# Redesigning an antibody Fv against a Vibrio SulA-like protein, swap by swap

The target was the SulA-like leucine-rich domain-containing protein from Vibrio.

Target sequence: MYQASAHNHFSNQVHPAIQQTCDIDFFDKLEVLSQQDQWILFTSECPKISSLDLTSSQVNPKKIIQMKPSHTQSELQIVVRAIKAGNASAIVASGKINIVNQNLLKQLAHEHHCEVFFL

The binder was an antibody Fv, with H: marking its heavy chain and L: its light chain, each numbered sequentially from its first residue.

Starting design: VH: EVQLVESGGGLVKPGGSLRLSCAASGFTFSLFFMNWVRQAPGKGLEWVGRILTKQLGAPTDYAAPVKGRFTISRDDSKNTLYLQMNSLKSEDTAVYYCTTAVVRDSSGEIFNYWGQGTLVTVSS VL: QSVLTQPPSVSGAPGQRVTISCTGSSSNIGGGGYVYWYQQLPGTAPKLIIYGNSNRPSGVPDRFSASKSGPSASLAITGLQAEDEADYYCQSFDKSIDGLVVFGTGTKVTVL

Backbone model:
């Protein structure tokens, strides 16, 4: 029985990439997107916009809208709906969404001409 | 080896119903967005609809000509995609393909898989 | 329903270059939608040959190239070979309609 190599040795199977989101350039990307006409949407699970340190960046905070809390939909469902609605250039959600779902949301956002970030 | 195998095509009268199946193997089906694409004889490709993963709630989207008549579903325990077609019309006559979304794997390789299609003929 | 417009056919002699245009709108290619290209050999399923506007999957020869400008995209085949005789389709994503995925009308490439 071979354990270290065998748990990842599915040579005849294909998986979607599971990538760690790097947020090193998050404020740089948000700065560019905030200069456009489209909105940047934050989920209610994110920190309040007023608590973010924007002094070291040129993000336009007037382009950022924080969504209201939902009692009927999960954060994941809200993000899927926001991506599909097509009204935003970016959606920012909490890092509590697991990495597999983060990668699926990034793929969906790519197909819908928007970006998704996780804090 | 990745395979997508469509089945369930055949001859059906207008107004009838048909269910297509697409059996998947060689990849982790539950992590893929899936599409149906059709091609009328001698014509171009036409997108029919898609279904996202169950992790994202399995939402579906449909092209206007089939909305309300066609239903896409998936059974991840059987690695199978389905297309339920109701109220069939002559203009639904086509080869129906199941296909994955274009996906990048962890090595950076691009994958996009198509079945060989199943023919649906709607004729009196 | 949105569609991407392609010429019905193009032709060239072996070794020549042919190009196939794909014209969309501001709701798809012109609005930042990525462009994909598929080759469909007679009697077979389509095969992806270009993704993300200009990139080739592994195994696709570099004589296939593509570009995008504004609402339009172009596929070029250089060094045309007999096995390139096929139908070619562009594809993008569209923001404005329920039909999220849009295909081009298709172009038959004939090798003379």
């Amino acid at each position: 029985m071979y354990q270290a190599s065998a748990h990842n040795h599915f040579s005849n199977q294909v998986h979607p990439a599971i990538q760690q989101t790097c947020d090193i350039d998050f404020f740089d990307k948000l700065e560019v997107l905030s200069q456009q006409d489209q909105w940047i949407l934050f989920t209610s699970e994110c920190p309040k916009i007023s608590s973010l340190d924007l002094t070291s960046s040129q993000v336009n905070p007037k382009k950022i809208i924080q969504m209201k809390p939902s009692h009927t939909q999960s954060e994941l469902q809200i993000v899927v709906r926001a991506i599909k609605a097509g009204n935003a250039s970016a959606i920012v959600a909490s890092g509590k969404i697991n990495i597999v779902n983060q990668n699926l949301l990034k793929q969906l956002a790519h197909e819908h001409h928007c970006e998704v970030f996780f804090l | 080896e990745v395979q997508l195998v469509e089945s369930g095509g055949g001859l059906v009268k207008p107004g009838g119903s048909l269910r297509l199946s697409c059996a998947a193997s060689g990849f982790t089906f539950s992590l893929f967005f899936m599409n149906w694409v059709r091609q009328a004889p001698g014509k171009g490709l036409e997108w029919v609809g898609r279904i996202l993963t169950k992790q994202l709630g399995a939402p579906t989207d449909y092209a206007a000509p089939v909305k309300g008549r066609f239903t896409i579903s998936r059974d991840d325990s059987k690695n199978t995609l389905y297309l339920q077609m109701n109220s069939l019309k002559s203009e639904d006559t086509a080869v129906y393909y199941c296909t994955t979304a274009v996906v990048r794997d962890s090595s950076g390789e691009i994958f996009n898989y198509w079945g060989q299609g199943t023919l649906v003929t709607v004729s009196s | 329903q949105s569609v991407l417009t392609q010429p019905p056919s193009v032709s060239g002699a072996p070794g020549q270059r042919v190009t196939i245009s794909c014209t969309g709108s501001s709701s798809n290619i012109g609005g930042g939608g990525y462009v994909y290209w598929y080759q469909q050999l007679p009697g077979t399923a389509p095969k992806l040959i270009i993704y993300g506007n200009s990139n080739r999957p592994s195994g696709v020869p570099d004589r296939f190239s593509a570009s995008k400008s504004g609402p339009s995209a172009s596929l070029a085949i250089t060094g045309l070979q007999a096995e390139d005789e096929a139908d070619y389709y562009c594809q993008s994503f569209d923001k404005s309609i329920d039909g999220l995925v849009v295909f081009g009308t298709g172009t038959k490439v004939t090798v003379l």

Everything that follows, structures and binding outcomes alike, was computed, not measured.

## H:T28Y + H:S106R

The first candidate changed two heavy-chain loops. H:Thr28, in CDR-H1, and H:Ser106, in CDR-H3, both lacked a steady contact with the target. The swaps brought in a large aromatic side chain and a long, positively charged one.

So here's the deal with the H:T28Y + H:S106R variant: it was predicted to bind the target much worse. The starting design stayed in place. The model gave no reliable placement for either new side chain, so the contacts could not explain the drop. Bulk at one or both positions may have been hard to accommodate.

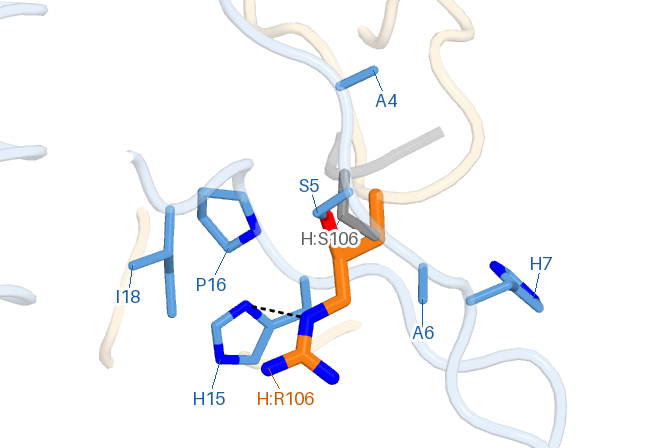
H:S106R in close-up, with the old side chain in gray, the new one in orange and target residues including His7, His15 and Pro16 in blue. Each close-up shows one of several predicted models, with close polar atoms joined by dashes; some don't hold up in repeat predictions, and the text doesn't count them.

## H:T28A + H:F32Y

The next candidate returned to H:Thr28, this time trimming it to alanine, and added a hydroxyl group to its CDR-H1 neighbor H:Phe32. Neither original residue held a steady contact with the target.

Seemingly, the H:T28A + H:F32Y variant's predicted affinity for the target, compared with that of the best design so far, was lower. The starting design was kept. Neither new residue gained a steady contact, but the modelled pose shifted. H:Val103 now packed against target Gln107, while H:Gln55 lost its packing on target Leu104. H:Arg50 also moved away from the like-charged target Lys84, which should have helped if anything. The lost H:Gln55 contact may have contributed to the decline.

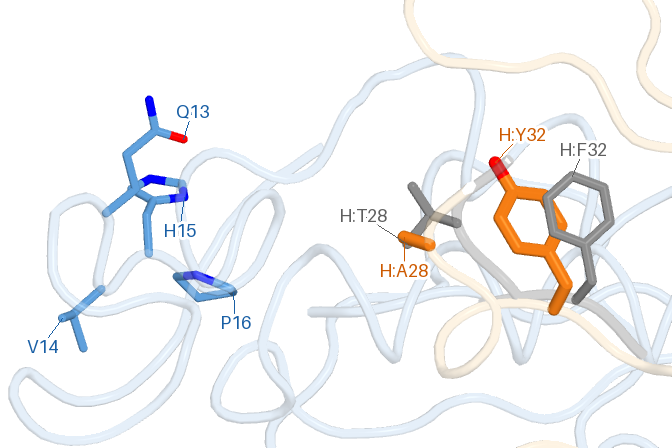
H:T28A and H:F32Y in close-up, near target residues Gln13, Val14, His15 and Pro16.

## H:L52Y + L:Y36L

This candidate worked on two contact residues. H:Leu52, in CDR-H2, packed against target Leu108. L:Tyr36, in CDR-L1, hydrogen-bonded to target His110. One swap put a polar aromatic in place of a greasy side chain, and the other did the reverse.

Variant H:L52Y + L:Y36L was annotated, by prediction, as strongly affinity-lowering, so neither swap was carried forward. No dependable pose came out for either new residue. One plausible reason is that leucine at L:36 cannot make a side-chain hydrogen bond to His110, though the pair did not show which swap mattered more.

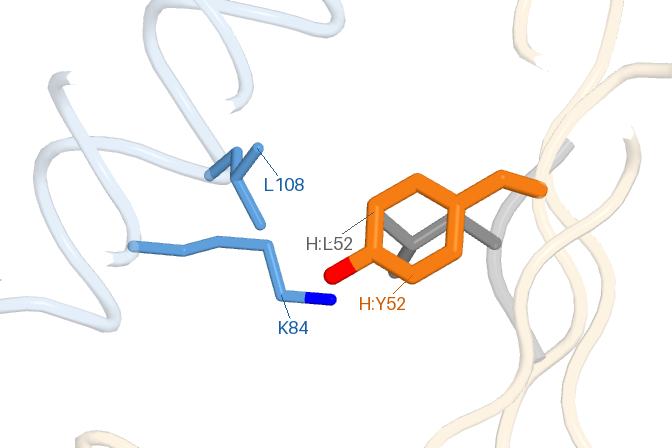
H:L52Y in close-up, with target residues Lys84 and Leu108.

## H:F33L + H:D105E

H:Phe33, in CDR-H1, lay against target Leu104, Gln107 and Leu108. H:Asp105, in CDR-H3, had no steady contact. The candidate made the first residue leucine and lengthened the second while keeping its negative charge.

The sequence containing H:F33L + H:D105E was predicted to bind the target far more loosely. The starting design remained the reference. The new side chains could not be placed with confidence. Leucine is greasy but has no aromatic ring, and losing that ring is a likely part of the problem.

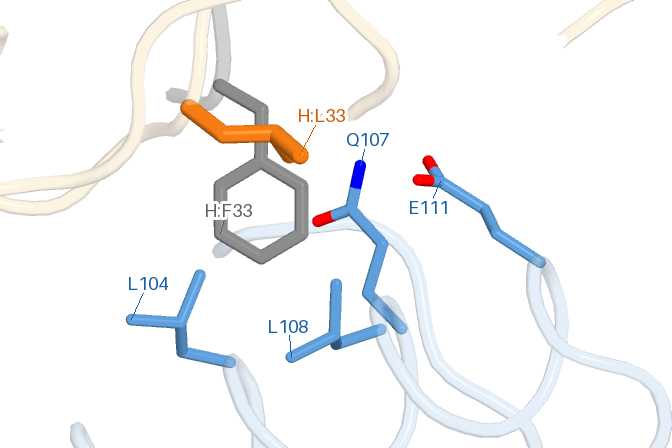
H:F33L in close-up, with target residues Leu104, Gln107, Leu108 and Glu111.

## H:D105T + L:L100G

H:Asp105 came up again, now paired with a light-chain swap. The aspartate still had no steady contact, whereas L:Leu100, in CDR-L3, packed against target His112. Threonine removed the charge at the first position, and glycine removed the side chain at the second.

It would seem that H:D105T + L:L100G left predicted affinity for the target much lower. Both swaps were dropped. Neither replacement had a trustworthy pose. Glycine has no side chain to cover His112, which probably hurt, but the H:105 swap could have contributed too.

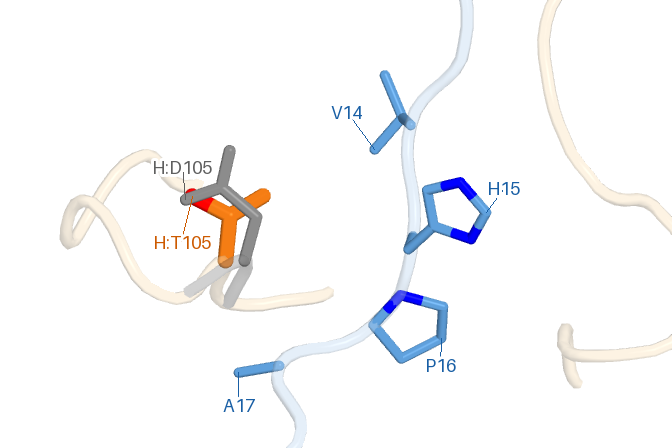
H:D105T laid onto the earlier design's pose, with target residues Val14, His15, Pro16 and Ala17.

## H:F111L + L:I97T

This candidate changed two residues without steady target contacts: H:Phe111, late in CDR-H3, and L:Ile97, in CDR-L3. The first became a smaller greasy residue and the second a more polar one.

So here's the deal with the H:F111L + L:I97T variant: it was predicted to bind the target better. It became the best design so far, and both swaps were carried forward. Leu111 and Thr97 made no steady target contact either, so the interface did not explain the gain. An indirect effect on the shape of the binder's loops is possible, but the two swaps were never separated.

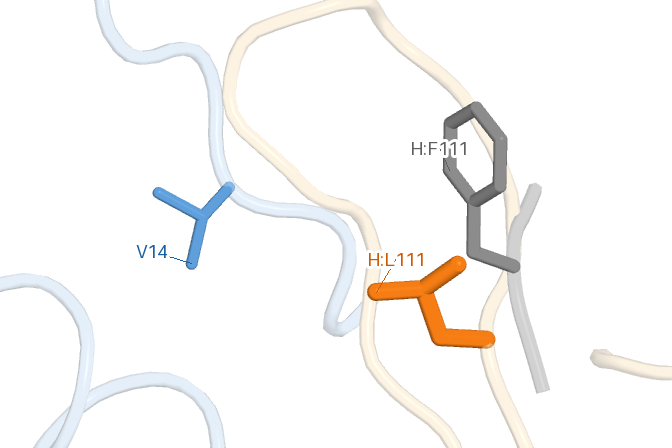
H:F111L in close-up, with target residue Val14.

## H:F33I + H:L56Y

On that new background, H:Phe33 still packed against target Leu104, Gln107 and Leu108. H:Leu56, in CDR-H2, sat among target Leu76, Val80, Leu104 and Leu105. The swaps placed a branched aliphatic residue at the first position and a tyrosine at the second.

Seemingly, the H:F33I + H:L56Y variant's predicted affinity, compared with that of the best design so far, was far lower. The design carrying H:F111L + L:I97T was kept. Neither new side chain had a clear modelled position. Tyrosine is bulkier and more polar than leucine, a doubtful match for such a greasy patch, and isoleucine again lacked the ring of phenylalanine.

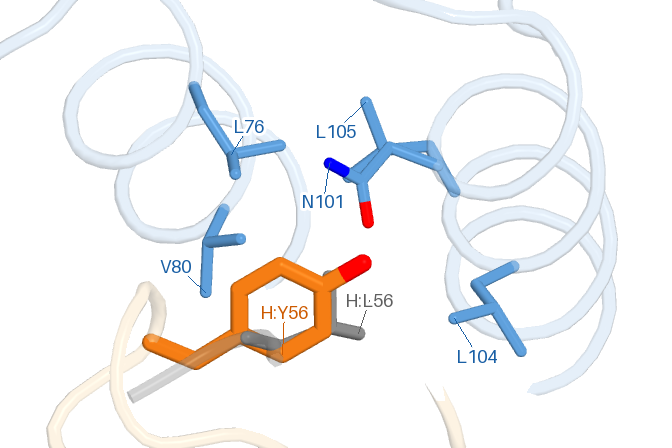
H:L56Y in close-up, with target residues Leu76, Val80, Asn101, Leu104 and Leu105.

## H:F33W + H:S106N

Here H:Phe33 stayed aromatic but grew to tryptophan. H:Ser106, which now just grazed target Pro16, became asparagine.

Variant H:F33W + H:S106N was annotated, by prediction, as strongly affinity-lowering. The best design so far did not change. The model could not settle either replacement. If H:33 was responsible, a ring alone was not enough, and tryptophan's extra size may have been too much for the space.

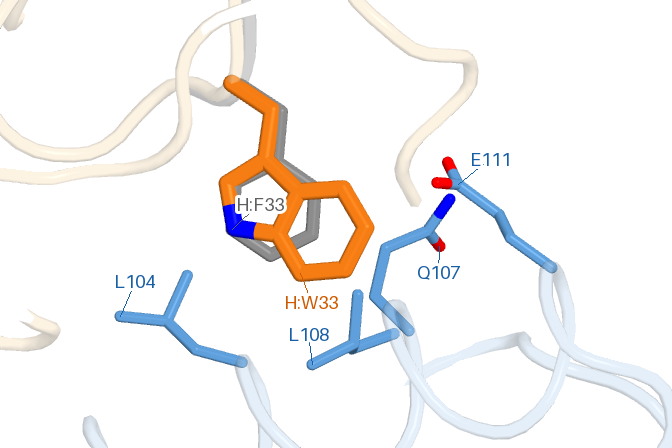
H:F33W laid onto the earlier design's pose, with target residues Leu104, Gln107, Leu108 and Glu111.

## H:R104S + L:F93R

H:Arg104, in CDR-H3, had no steady contact. L:Phe93, in CDR-L3, packed on target Glu111, and its backbone hydrogen-bonded to target His113. The swaps took a positive charge from the heavy chain and put one on the light chain.

The sequence containing H:R104S + L:F93R was predicted to bind the target far more loosely, so it was set aside. That came despite some attractive new contacts. L:Arg93 formed a salt bridge with Glu111, packed on it and hydrogen-bonded to its backbone through the side chain, while H:Ser104 gained a backbone-to-backbone hydrogen bond with target Ala17. The listed hydrogen bond to His113 was gone, however, and the added charge evidently did not make up for whatever was lost.

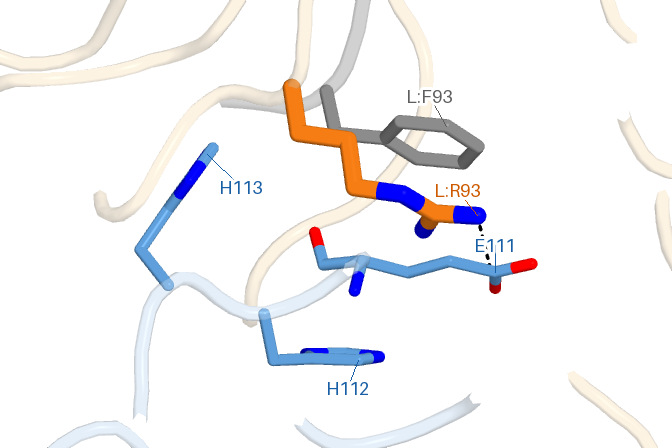
L:F93R in close-up, with target residues Glu111, His112 and His113.

## H:L52W + H:A101N

H:Leu52, still packed on target Leu108, was replaced by tryptophan. H:Ala101, in CDR-H3, lightly brushed target Gln107 and Glu111, and became asparagine.

It would seem that H:L52W + H:A101N left predicted affinity for the target much lower. The best design so far held its place. No firm pose emerged for either residue. Tryptophan, like the tyrosine tried earlier at H:52, is much larger than leucine, so crowding is a reasonable suspicion.

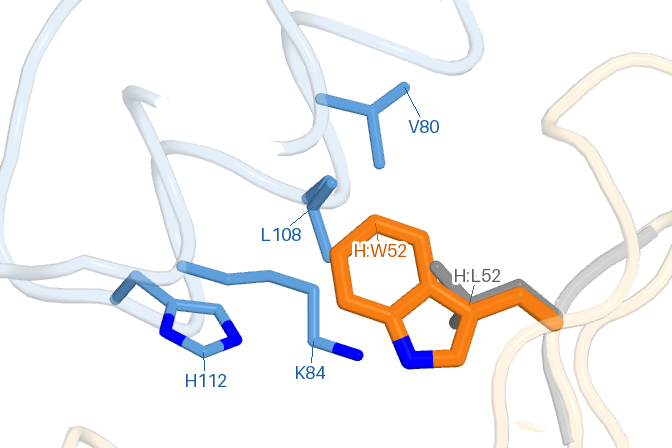
H:L52W laid onto the earlier design's pose, with target residues Val80, Lys84, Leu108 and His112.

## H:V102T + L:Y34R

H:Val102, in CDR-H3, made slight contact with target Gln107. L:Tyr34, in CDR-L1, packed on target His110. The candidate put threonine at the first position and arginine at the second.

So here's the deal with the H:V102T + L:Y34R variant: it was predicted to bind the target much worse, and it was not carried forward. Oddly, the contacts looked much the same. Thr102 still grazed Gln107, and Arg34 still packed on His110. They did not account for so large a drop, though losing the aromatic ring at L:34 may have played a part.

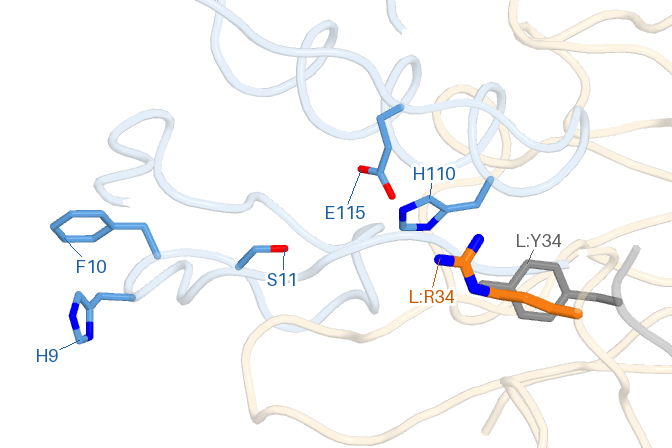
L:Y34R in close-up, with target residues including Phe10, His110 and Glu115.

## H:F33L + H:D105Q

H:F33L was tried again, now on the improved background and with a different partner. H:Phe33 kept its packing on target Leu104, Gln107 and Leu108, while H:Asp105 now lightly touched target Pro16. Glutamine gave H:105 a longer, uncharged side chain.

Seemingly, the H:F33L + H:D105Q variant's predicted affinity, compared with that of the best design so far, was far lower. Both swaps were discarded. Again, neither new residue could be placed reliably. H:F33L had now failed with two different partners, which fits a need for the aromatic ring without proving it.

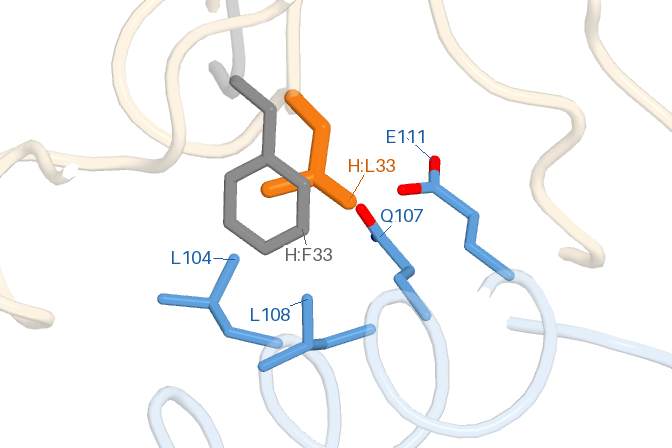
H:F33L in close-up on the later background, with target residues Leu104, Gln107, Leu108 and Glu111.

## L:Y34S + L:N55S

Both swaps fell in the light chain. L:Tyr34 packed on target His110, while L:Asn55, in CDR-L2, had no steady contact. Each became serine.

Variant L:Y34S + L:N55S was annotated, by prediction, as affinity-lowering. The best design so far stayed as it was. Ser34 hydrogen-bonded to His110 but no longer packed on it, and Ser55 remained without contact. A small polar group probably could not replace the broad surface of tyrosine.

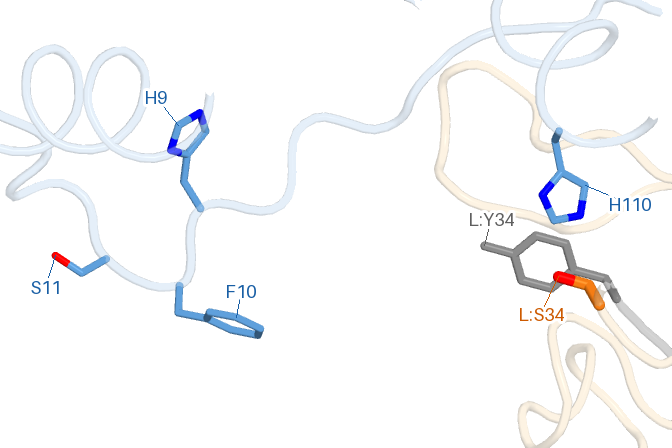
L:Y34S in close-up, with target residues His9, Phe10, Ser11 and His110.

## H:R50H + L:N55Q

H:Arg50, in CDR-H2, had a mixed set of neighbors. It formed a salt bridge with target Glu111 and a hydrogen bond to target His112, but sat close to the like-charged target Lys84. It became histidine, and the contact-free L:Asn55 became glutamine.

The sequence containing H:R50H + L:N55Q was predicted to bind the target far more loosely, so arginine stayed at H:50. Neither replacement had a credible pose. Histidine is shorter and usually uncharged near neutral pH, so a weakened attraction to Glu111 is the likeliest reason.

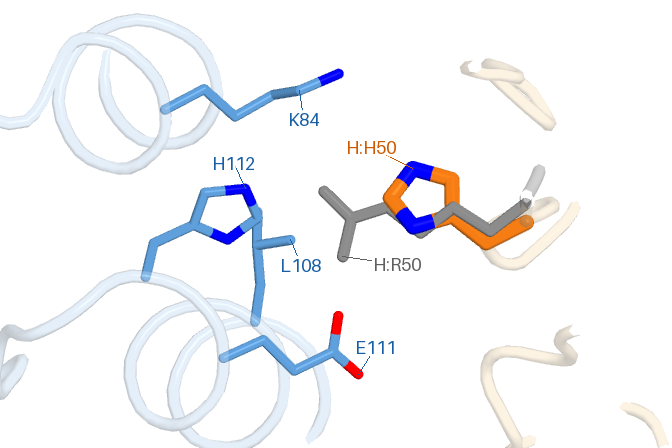
H:R50H in close-up, with target residues Lys84, Leu108, Glu111 and His112.

## H:D105N + H:Y113W

H:Asp105, which just touched target Pro16, became its uncharged near-twin asparagine. H:Tyr113, at the end of CDR-H3 and without steady target contact, became tryptophan.

It would seem that H:D105N + H:Y113W left predicted affinity for the target higher. This became the best design so far, with both swaps added to H:F111L + L:I97T. The pose shifted. Asn105 now grazed target Gln13 and His15, H:Val103 packed on target Val14, and H:Arg104 packed on His15 and shared a backbone-to-backbone hydrogen bond with it. Trp113 still made no steady contact. The extra CDR-H3 contacts may explain the gain, but which swap brought them about was not resolved.

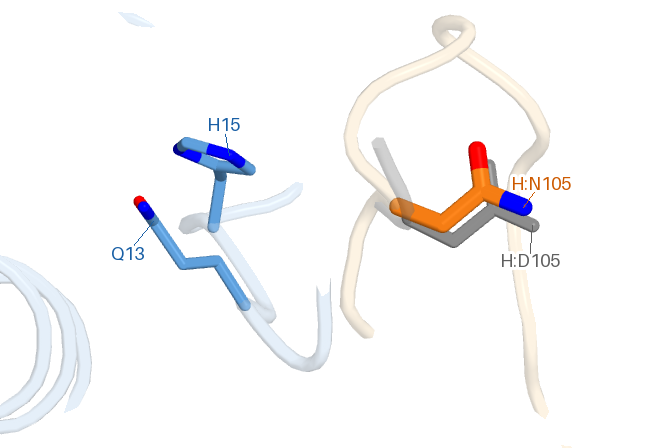
H:D105N in close-up, with the old binder laid onto the new pose, beside target residues Gln13 and His15.

## L:N28F + L:L100Y

L:Asn28, in CDR-L1, brushed target His113, and L:Leu100 packed on target His112. Both became aromatic.

So here's the deal with the L:N28F + L:L100Y variant: it was predicted to bind the target much worse, and the best design so far was retained. The model placed neither ring with any assurance. Tyrosine is larger and more polar than leucine, which may have suited the site by His112 poorly, but L:N28F could equally have done the harm.

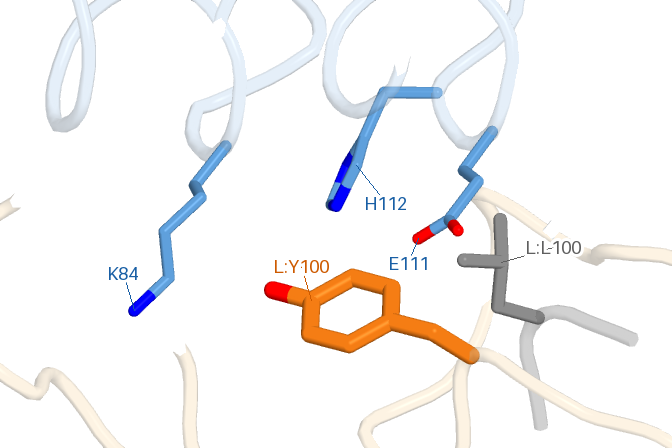
L:L100Y in close-up, with target residues Lys84, Glu111 and His112.

## H:Q55P + H:G108D

H:Gln55, in CDR-H2, packed on target Leu104. H:Gly108, in CDR-H3, had no steady contact. Proline replaced the first and aspartate the second.

Seemingly, the H:Q55P + H:G108D variant's predicted affinity, compared with that of the best design so far, was far lower. Neither swap was kept. Both new residues lacked a dependable position. Proline restricts the backbone and aspartate adds a charge, so either loop could have been disturbed.

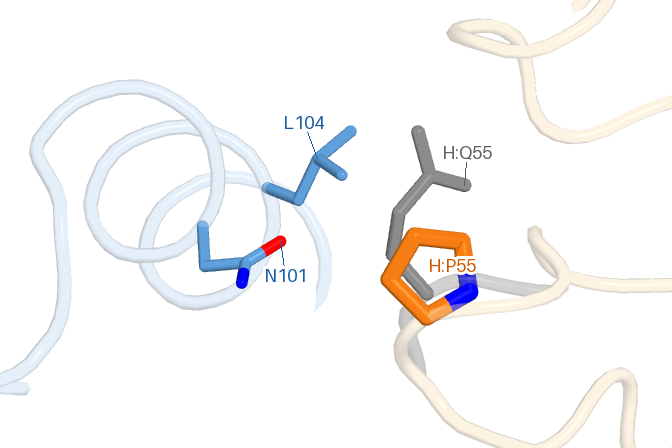
H:Q55P in close-up, with target residues Asn101 and Leu104.

## What this target wanted from a binder

The overall best design combined H:F111L + L:I97T with H:D105N + H:Y113W. It was predicted to bind far better than the starting design, with moderate confidence in its modelled interface.

Final design: VH: EVQLVESGGGLVKPGGSLRLSCAASGFTFSLFFMNWVRQAPGKGLEWVGRILTKQLGAPTDYAAPVKGRFTISRDDSKNTLYLQMNSLKSEDTAVYYCTTAVVRNSSGEILNWWGQGTLVTVSS VL: QSVLTQPPSVSGAPGQRVTISCTGSSSNIGGGGYVYWYQQLPGTAPKLIIYGNSNRPSGVPDRFSASKSGPSASLAITGLQAEDEADYYCQSFDKSTDGLVVFGTGTKVTVL

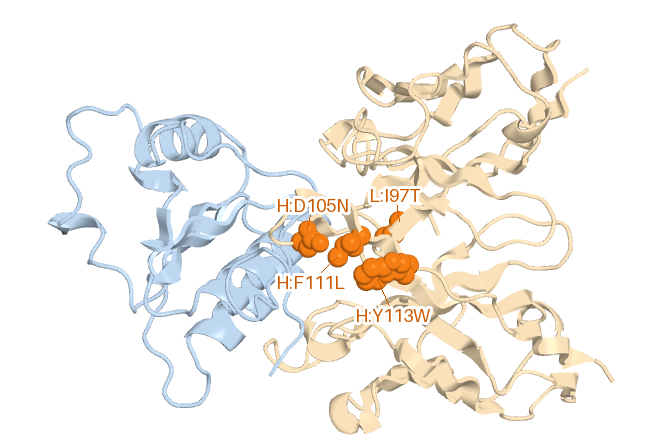
The whole final complex, with the target in pale blue, the binder in pale orange and the side chains that differ from the start as orange spheres.

The predictions favored a greasy heavy-chain center. H:Phe33, H:Leu52 and H:Leu56 covered the target's leucine-rich helical surface around Leu76, Val80, Leu104, Leu105 and Leu108. At H:33, leucine, isoleucine and tryptophan all came out far worse, so phenylalanine looked like the safest choice. At H:52 and H:56, leucine was favored over the larger aromatics tried. Every one of these swaps had a partner, so the lessons are strong hints, not proof.

Around that center, the predictions favored keeping arginine at H:50, facing Glu111, and glutamine at H:55, against Leu104. On the light chain, they favored tyrosine at L:34, beside His110, phenylalanine at L:93, near Glu111 and His113, and leucine at L:100, against His112. A new salt bridge at L:93 did not rescue its candidate, so an added charge should not be assumed to pay for a lost aromatic residue.

CDR-H3 was the place where change could help. Asparagine at H:105 belonged to a favored pair, whereas glutamate, threonine and glutamine there belonged to poor ones. Simply removing the charge was therefore not a dependable rule. H:111, H:113 and L:97 showed that residues without steady target contacts can still be worth changing, although their separate effects remain unknown.

In short, the predictions favored preserving the greasy center and its aromatic and charged neighbors, avoiding bulk or proline in CDR-H2, and exploring modest changes in CDR-H3. Whether any of these designs really binds is still unknown.